# A minibinder for an HSB-like chaperone-like protein

The target is an HSB-like chaperone-like protein from Opisthokonta, possibly a single domain of it.

Target sequence: MLQKPSFFSLFGMSPVFHIDKDALKRTYHVLCRQHHPDVTKTESRLAEINEAYRTLENDLRRAEYMNAAPIPRLDEKFLVEIMEYEDQIHGLGSARALEKLRAELDRRVRECYQNYMKPECLAKWRYFERLIEMLNKKEETLELH

Starting binder: SGRSRRRRRRRRRRRRRRRRRSSSSSSGGDESEEEFFERIREVLEDDDPEDRQRDLRELRRLRRRFLRRRRRRQS

Co-folded model of the target and the binder:
Amino acid sequence: MLQKPSFFSLFGMSPVFHIDKDALKRTYHVLCRQHHPDVTKTESRLAEINEAYRTLENDLRRAEYMNAAPIPRLDEKFLVEIMEYEDQIHGLGSARALEKLRAELDRRVRECYQNYMKPECLAKWRYFERLIEMLNKKEETLELH
Amino acid sequence: SGRSRRRRRRRRRRRRRRRRRSSSSSSGGDESEEEFFERIREVLEDDDPEDRQRDLRELRRLRRRFLRRRRRRQS
Repeated sequence: MLQKPSFFSLFGMSPVFHIDKDALKRTYHVLCRQHHPDVTKTESRLAEINEAYRTLENDLRRAEYMNAAPIPRLDEKFLVEIMEYEDQIHGLGSARALEKLRAELDRRVRECYQNYMKPECLAKWRYFERLIEMLNKKEETLELH
Repeated sequence: SGRSRRRRRRRRRRRRRRRRRSSSSSSGGDESEEEFFERIREVLEDDDPEDRQRDLRELRRLRRRFLRRRRRRQS
């Protein structure tokens, strides 16, 4: 049965979650040079290579790409945790408190990384990434004062 | 496009608030609990951090009342 080539096959890689990111990056640079507009007529090929690299080089995007299952509904306890994390970030007033919360969120992301095959864990991981982005913005605000 | 999406989200927020006020059905404690957590889920899915923070503040206050009620039922 013929199937559409995967992003992994564009880079000559097996479709596994734990990849050699240095090899991915080296192959990406080779492919970009081979398909540079000065060398080839097709710009759509370079766009495809860029999209595939963006997807595979990021751990969460790679895991989501590999998992076609529907996103499950997260339980009530977890949603309350997220609500409380957002409140904590909003009320941060010191670098020490910020660093403590960052360490906790990094731990939660590491747990999701270790369970990348479970759709529930991918859904939770997306929330933790958003919280980390909020924390990064809060850090910028604190440093400006 | 960000400003256009923000205006659409504000319209959705107004419609959600009107629906919650007009559909405040108190048909049962279990349904009320489910409705409360659905509101949390909907607010957390909002990608506008300012609107989300405003709504979460109200939901945190309502959660304290909810937990008080739940504790009475268990004792």

All structures and outcomes here are computed predictions of interface quality, and none was checked by experiment.

## Helix 1 and the contact with the target's V80

The first variant made the swap S4A in the binder's helix 1, where the serine had no lasting contact with the target. It scored level with the starting design, which remained the template, the design on which each variant was built and against which it was judged. The alanine also stayed clear of the target, so little change would be expected, although the binder's I40 settled against the target's M83.

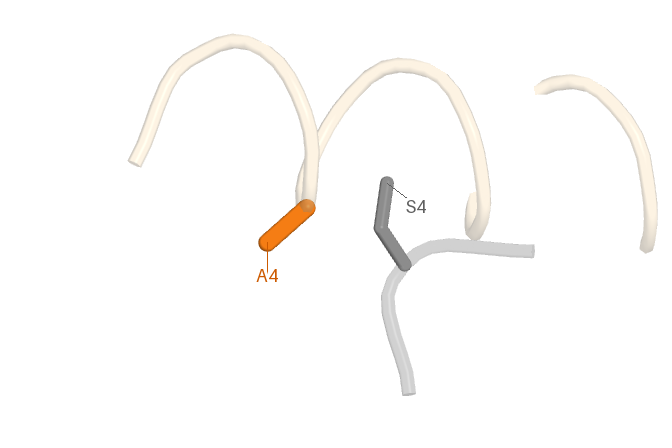
S4A, with the old binder laid onto the new pose and no target residue near enough to draw; close-ups show old side chains in gray, new ones in orange and target residues in blue. Dashes in these pictures mark polar contacts in a single prediction; only those that persist from model to model count as bonds in the text.

R63I replaced an arginine in helix 3 that lay against the target's V80. The modelled interface deteriorated, and the swap was dropped. The binder took a different pose, with I63 against the target's L79, M83 and Y127. Arginine offers a long, flexible hydrocarbon stem, and a short, branched isoleucine may have been unable to fill that role in the original arrangement.

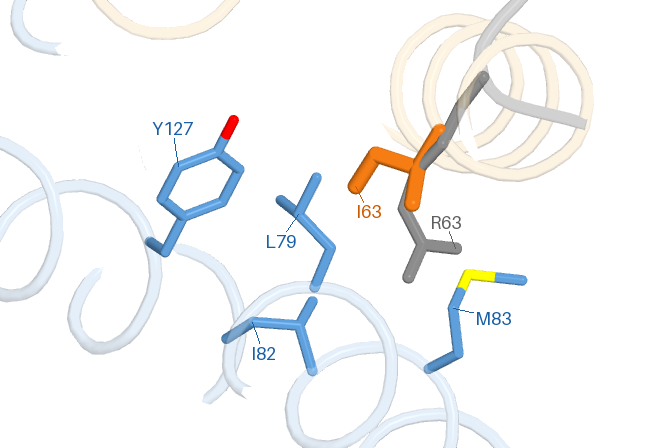
R63I near the target's L79, I82, M83 and Y127, with the old binder laid onto the new pose.

## The target's loop and the patch around M83

R41K changed a helix 2 arginine that rested on the target's R73 and L79 and hydrogen-bonded to the backbone of its L74, despite lying near the like charge of R73. This variant was expected to be a weaker binder and was set aside. The lysine only grazed the target's L79 and Y127, and the backbone bond was gone. Since both residues are positive, the likely loss was the reach and hydrogen-bonding geometry of arginine's flat guanidinium group.

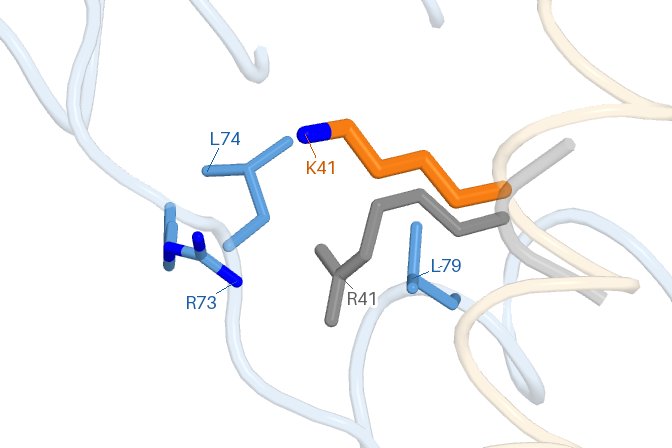
R41K with the target's R73, L74 and L79.

L56V shortened a helix 3 leucine that touched the target's M83 and E86. The variant scored about the same as the template and was not kept. V56 reached only M83, but the binder's I40, L44 and L59 now also met that methionine, perhaps making up for the smaller side chain.

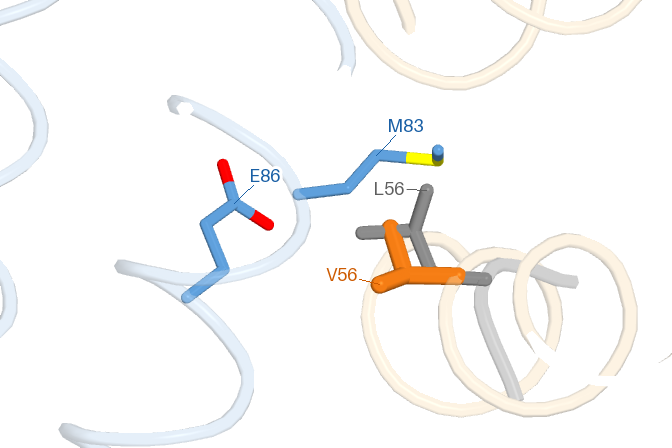
L56V beside the target's M83 and E86.

Next came I40F+R41V+R63I. In the template, I40 brushed the target's L79 and M83, R41 held the loop at R73 and L74, and R63 lay on V80. The variant scored far below the template and was discarded. The complex could not be modelled reliably, leaving no new contacts to interpret. R63I had already done harm alone, and valine cannot make R41's side-chain hydrogen bond, but the share of each swap, I40F included, is unknown.

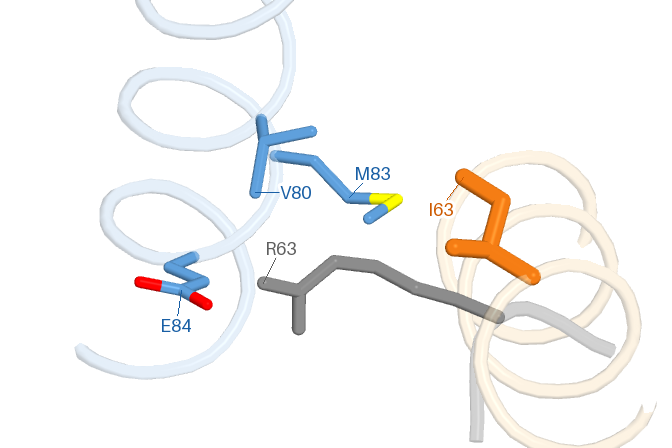
R63I near the target's V80, M83 and E84, with the variant laid onto the earlier design's pose.

## The polar edge and the pocket by the target's Y127

E45Q+Q53H+R60K altered three polar binder residues. E45 skimmed the target's Y127, Q53 hydrogen-bonded to E86 and touched H90, and R60 lay across M83 and D87, forming a salt bridge with the latter. The modelled interface was essentially unchanged, so the template stood. Q45 made no lasting contact, H53 touched only H90, and K60 kept the salt bridge while leaving M83. The binder's F37 also gained the target's V80, so small gains and losses may have cancelled.

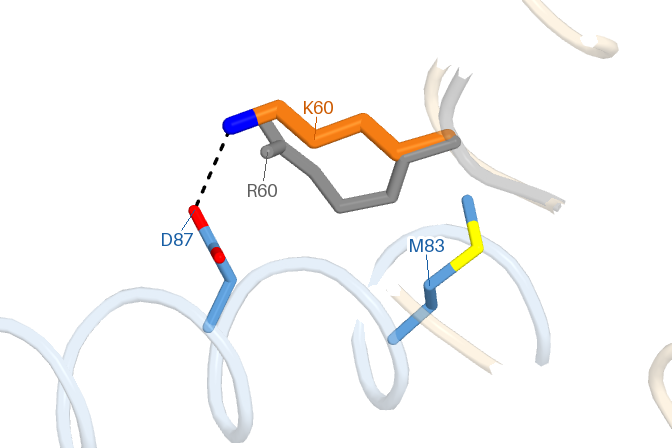
R60K with the target's M83 and D87.

L44I changed the branching of a helix 2 leucine that nestled among the target's L79, I82 and Y127, with its backbone hydrogen-bonded to R130. The result scored below the template and was dropped. I44 kept the bond and the contacts with I82 and Y127 but traded L79 for M83, which the binder's R63 now touched too. The two residues are equally large and similarly hydrophobic, so shape probably mattered: isoleucine branches nearer the backbone and is also less at home in a helix.

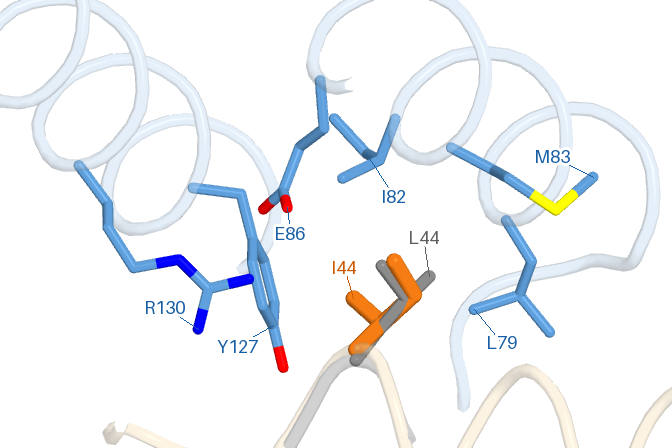
L44I among the target's L79, I82, M83, E86, Y127 and R130.

In S23Q+G29L+Q53H, the first two swaps replaced binder residues with no regular target contact, while Q53 had engaged the target's E86 and H90. The modelled interface improved, and this variant became the template, carrying all three swaps forward. H53 both touched and hydrogen-bonded to H90, whereas Q23 and L29 remained off the interface. The new bond may have helped, but Q53H had brought no net gain in its earlier combination. Glutamine and leucine favor helices more than serine and glycine do, so a steadier binder fold is another possible explanation.

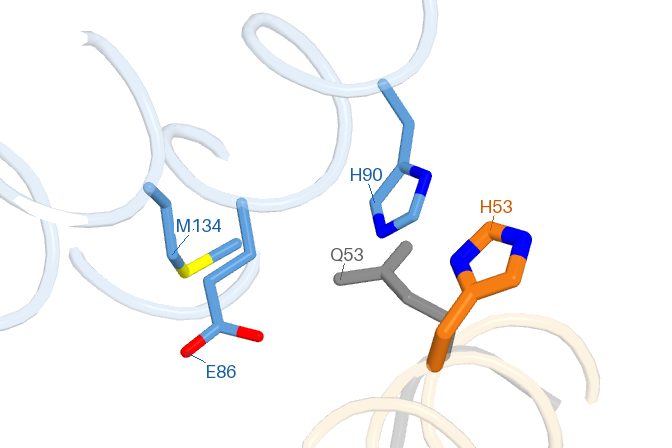
Q53H with the target's E86, H90 and M134.

## Helices 2 and 3 over the target's V80 and M83

L56I+L59N+R63M reworked one face of helix 3, where L56 met the target's M83 and E86, L59 grazed M83, and R63 touched V80. Predicted binding was about as strong as before, and the swaps were not kept. I56 preserved the leucine's contacts, N59 drew away, and M63 covered both V80 and M83. Elsewhere, the binder's F37 moved from the target's D75 and L79 to V80, L44 gained M83 as R60 lost it, and the backbone of D46 bonded to the target's R130. The contacts seem to have been redistributed without net benefit.

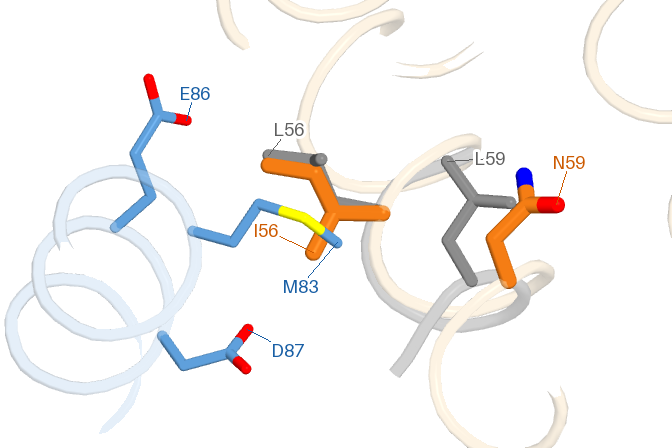
L56I and L59N near the target's M83, E86 and D87.

I40L changed a helix 2 isoleucine that, in this template, rested on the target's M83 alone. The variant was expected to be a stronger binder and became the new template. L40 spanned the target's L79, V80 and M83. The binder's F36 also reached M83, while F37 left D75 and L79 for V80. Leucine carries its branch farther from the backbone, which probably let it cover more of this hydrophobic patch. As at position 44, the predictions preferred leucine to its isomer.

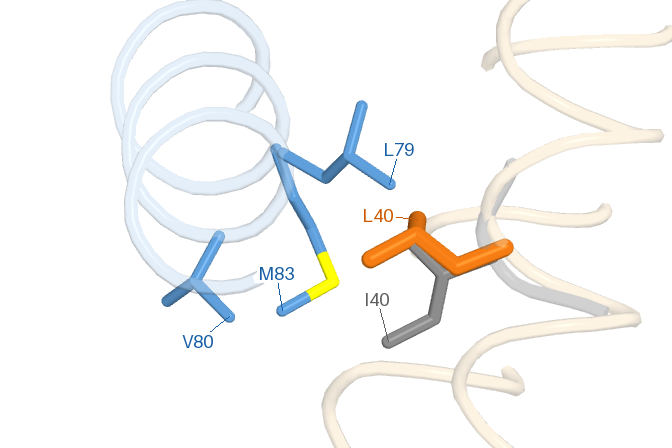
I40L against the target's L79, V80 and M83.

## The contacts with the target's E76 and its acidic rim

F37P+R60K+R63H touched both interface helices. F37 lay on the target's E76 and V80, R63 also met V80, and R60 contacted M83 while forming salt bridges with E84 and D87. The variant scored on a par with the template, which was retained. P37 touched only E76, K60 held only D87, and the binder's F36 lost M83. H63 reached M83 as well as V80, possibly offsetting some of those losses.

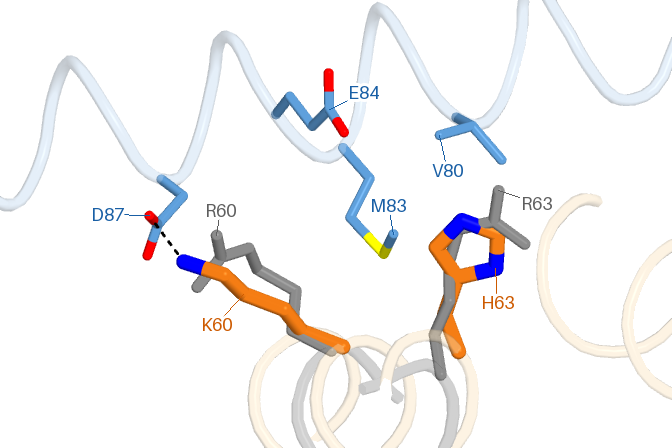
R60K and R63H with the target's V80, M83, E84 and D87.

F37P+E45Q+R63H replaced the same two binder residues around the target's E76 and V80, along with E45, which lightly touched Y127. Here the modelled interface deteriorated, and the variant was dropped. P37 again lost V80 and F36 again lost M83, but H63 touched only V80, and Q45 still just grazed Y127. The lack of a compensating contact may explain the difference, though this combination cannot single out a swap.

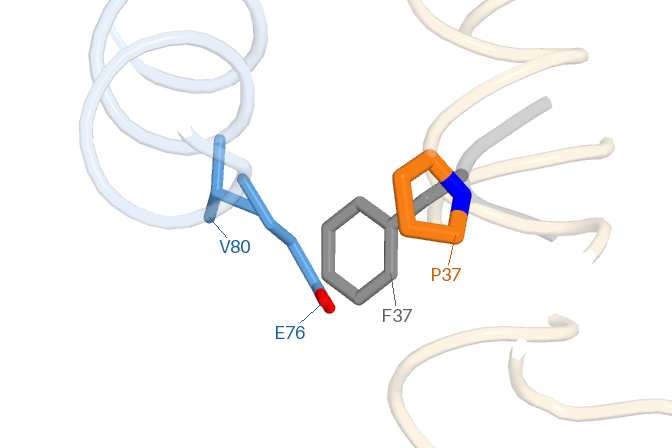
F37P beside the target's E76 and V80, in the variant that also carried E45Q and R63H.

F37P was then made alone, removing the ring that covered the target's E76 and V80. It scored below the template and was not kept. The proline retained only E76, which the binder's F36 now also touched. Proline offers less hydrophobic surface and lacks the backbone NH that a helix normally uses. Either could carry a cost, though one modest enough to have been masked in F37P+R60K+R63H.

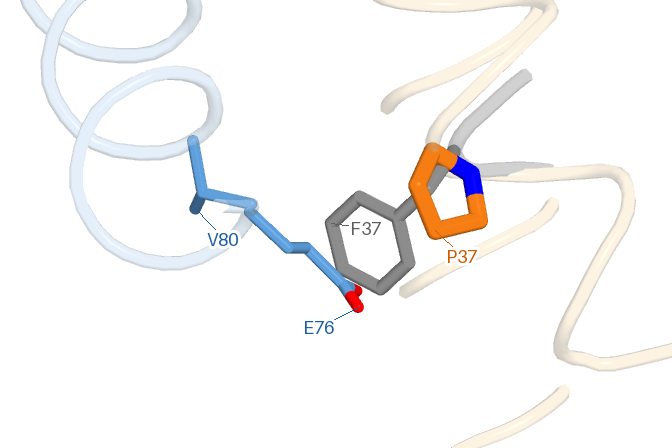
F37P as a single swap, with the target's E76 and V80.

## Along helix 3

P49A replaced a proline near the start of helix 3 that had no persistent target contact. The modelled interface held steady, and the template kept its proline. A49 made no contact either, suggesting that the interface depended little on this side chain.

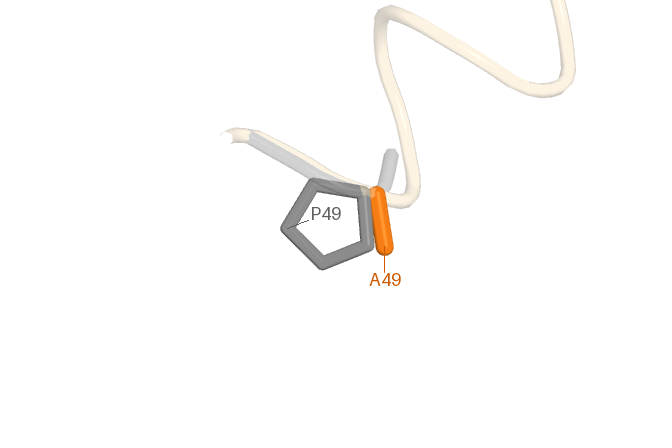
P49A, with no target residue close enough to be drawn.

R21L+R60K+F66L changed two binder residues away from the target, together with R60, which touched the target's M83 and paired with E84 and D87. The variant was expected to bind about as well as the template and was not adopted. L21 and L66 stayed off the interface, and K60 again kept only D87. Every combination containing R60K came out level, suggesting that a positive charge near D87 may suffice, although the swap was never made alone.

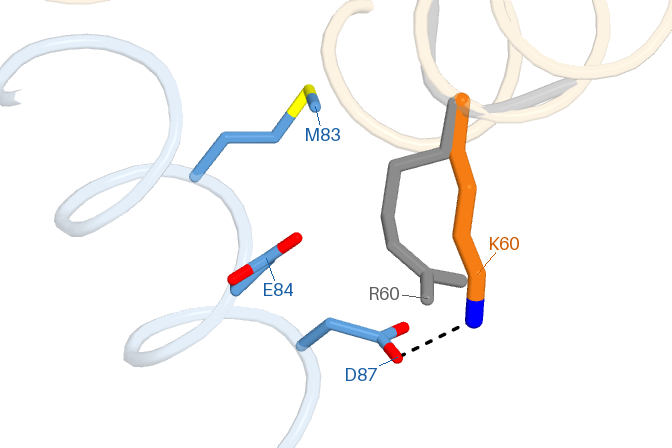
R60K near the target's M83, E84 and D87.

H53A removed the ring that touched and hydrogen-bonded to the target's H90. The variant scored much like the template, and the histidine stayed. A53 still touched H90 without the bond. That bond therefore seems dispensable, which makes it a doubtful explanation for the gain from S23Q+G29L+Q53H.

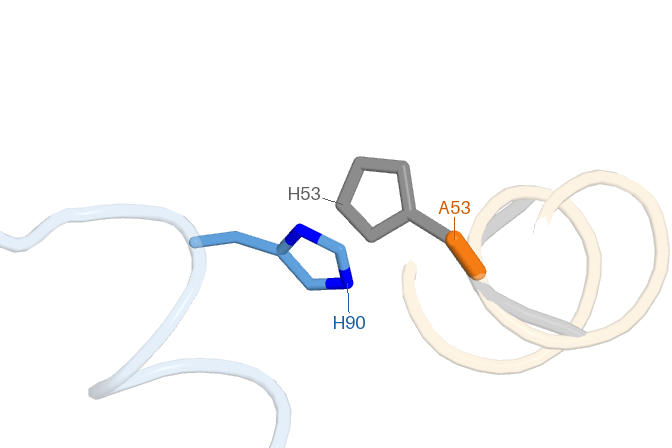
H53A beside the target's H90.

F36Y+L59Y+R63Q put polar groups around the hydrophobic patch, where F36 rested on the target's M83, L59 brushed it, and R63 lay on V80. The modelled interface deteriorated sharply, and the variant was rejected. Y59 settled on M83, but Y36 only grazed the target's E76 and Q63 only grazed M83. The binder's F37 also lost V80, and R60 lost its salt bridge with E84. A bulky Y59 may have displaced its neighbors, or the polar groups may have suited this surface poorly, but the swaps were not tested separately.

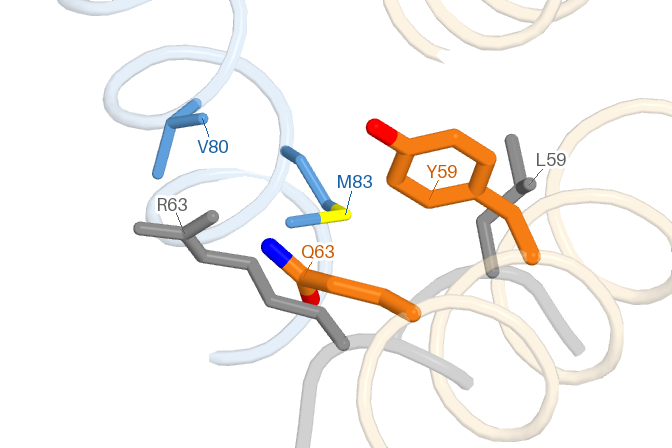
R63Q and L59Y near the target's V80 and M83.

## What the target wants from a binder

The best design combined S23Q+G29L+I40L+Q53H. It scored far above the starting binder, and its interface was predicted with confidence.

Final binder: SGRSRRRRRRRRRRRRRRRRRSQSSSSGLDESEEEFFERLREVLEDDDPEDRHRDLRELRRLRRRFLRRRRRRQS

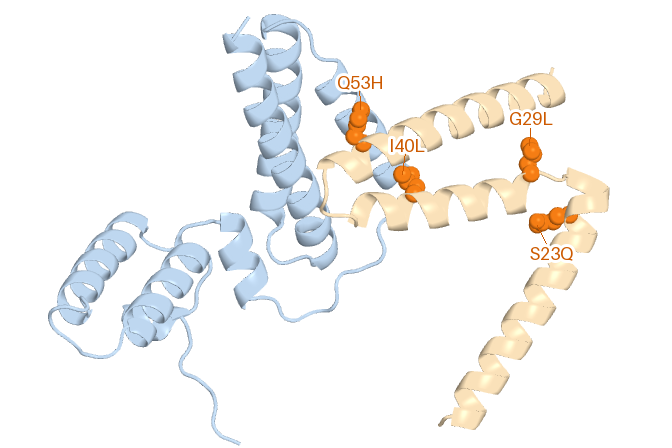
The final complex, with the target in pale blue, the binder in pale orange and the side chains that differ from the start as orange spheres.

The predictions favor well-fitted hydrophobic cover for the target's L79, V80, I82, M83 and Y127. On the binder, that means leucine at 40 and 44 and phenylalanine at 37, supported by F36 and an aliphatic residue at 56, where valine was tolerated. Position 63 appears to suit a side chain long enough to reach the target's V80, such as arginine.

Around that patch, the predictions favor arginine at binder position 41, bonded to the backbone of the target's L74, and are consistent with a positive residue at 60 facing D87. The binder's R52 formed a salt bridge with the target's E86 but was never varied, while positions 4, 49 and 53 accepted alanine. Q23 and L29 are worth retaining, though their separate effects are unknown.

The models argue against isoleucine at binder positions 40, 44 and 63, lysine at 41 and proline at 37, and strongly against the combinations I40F+R41V+R63I and F36Y+L59Y+R63Q. On this surface, matching a residue's charge or size was not always enough, and its shape mattered too.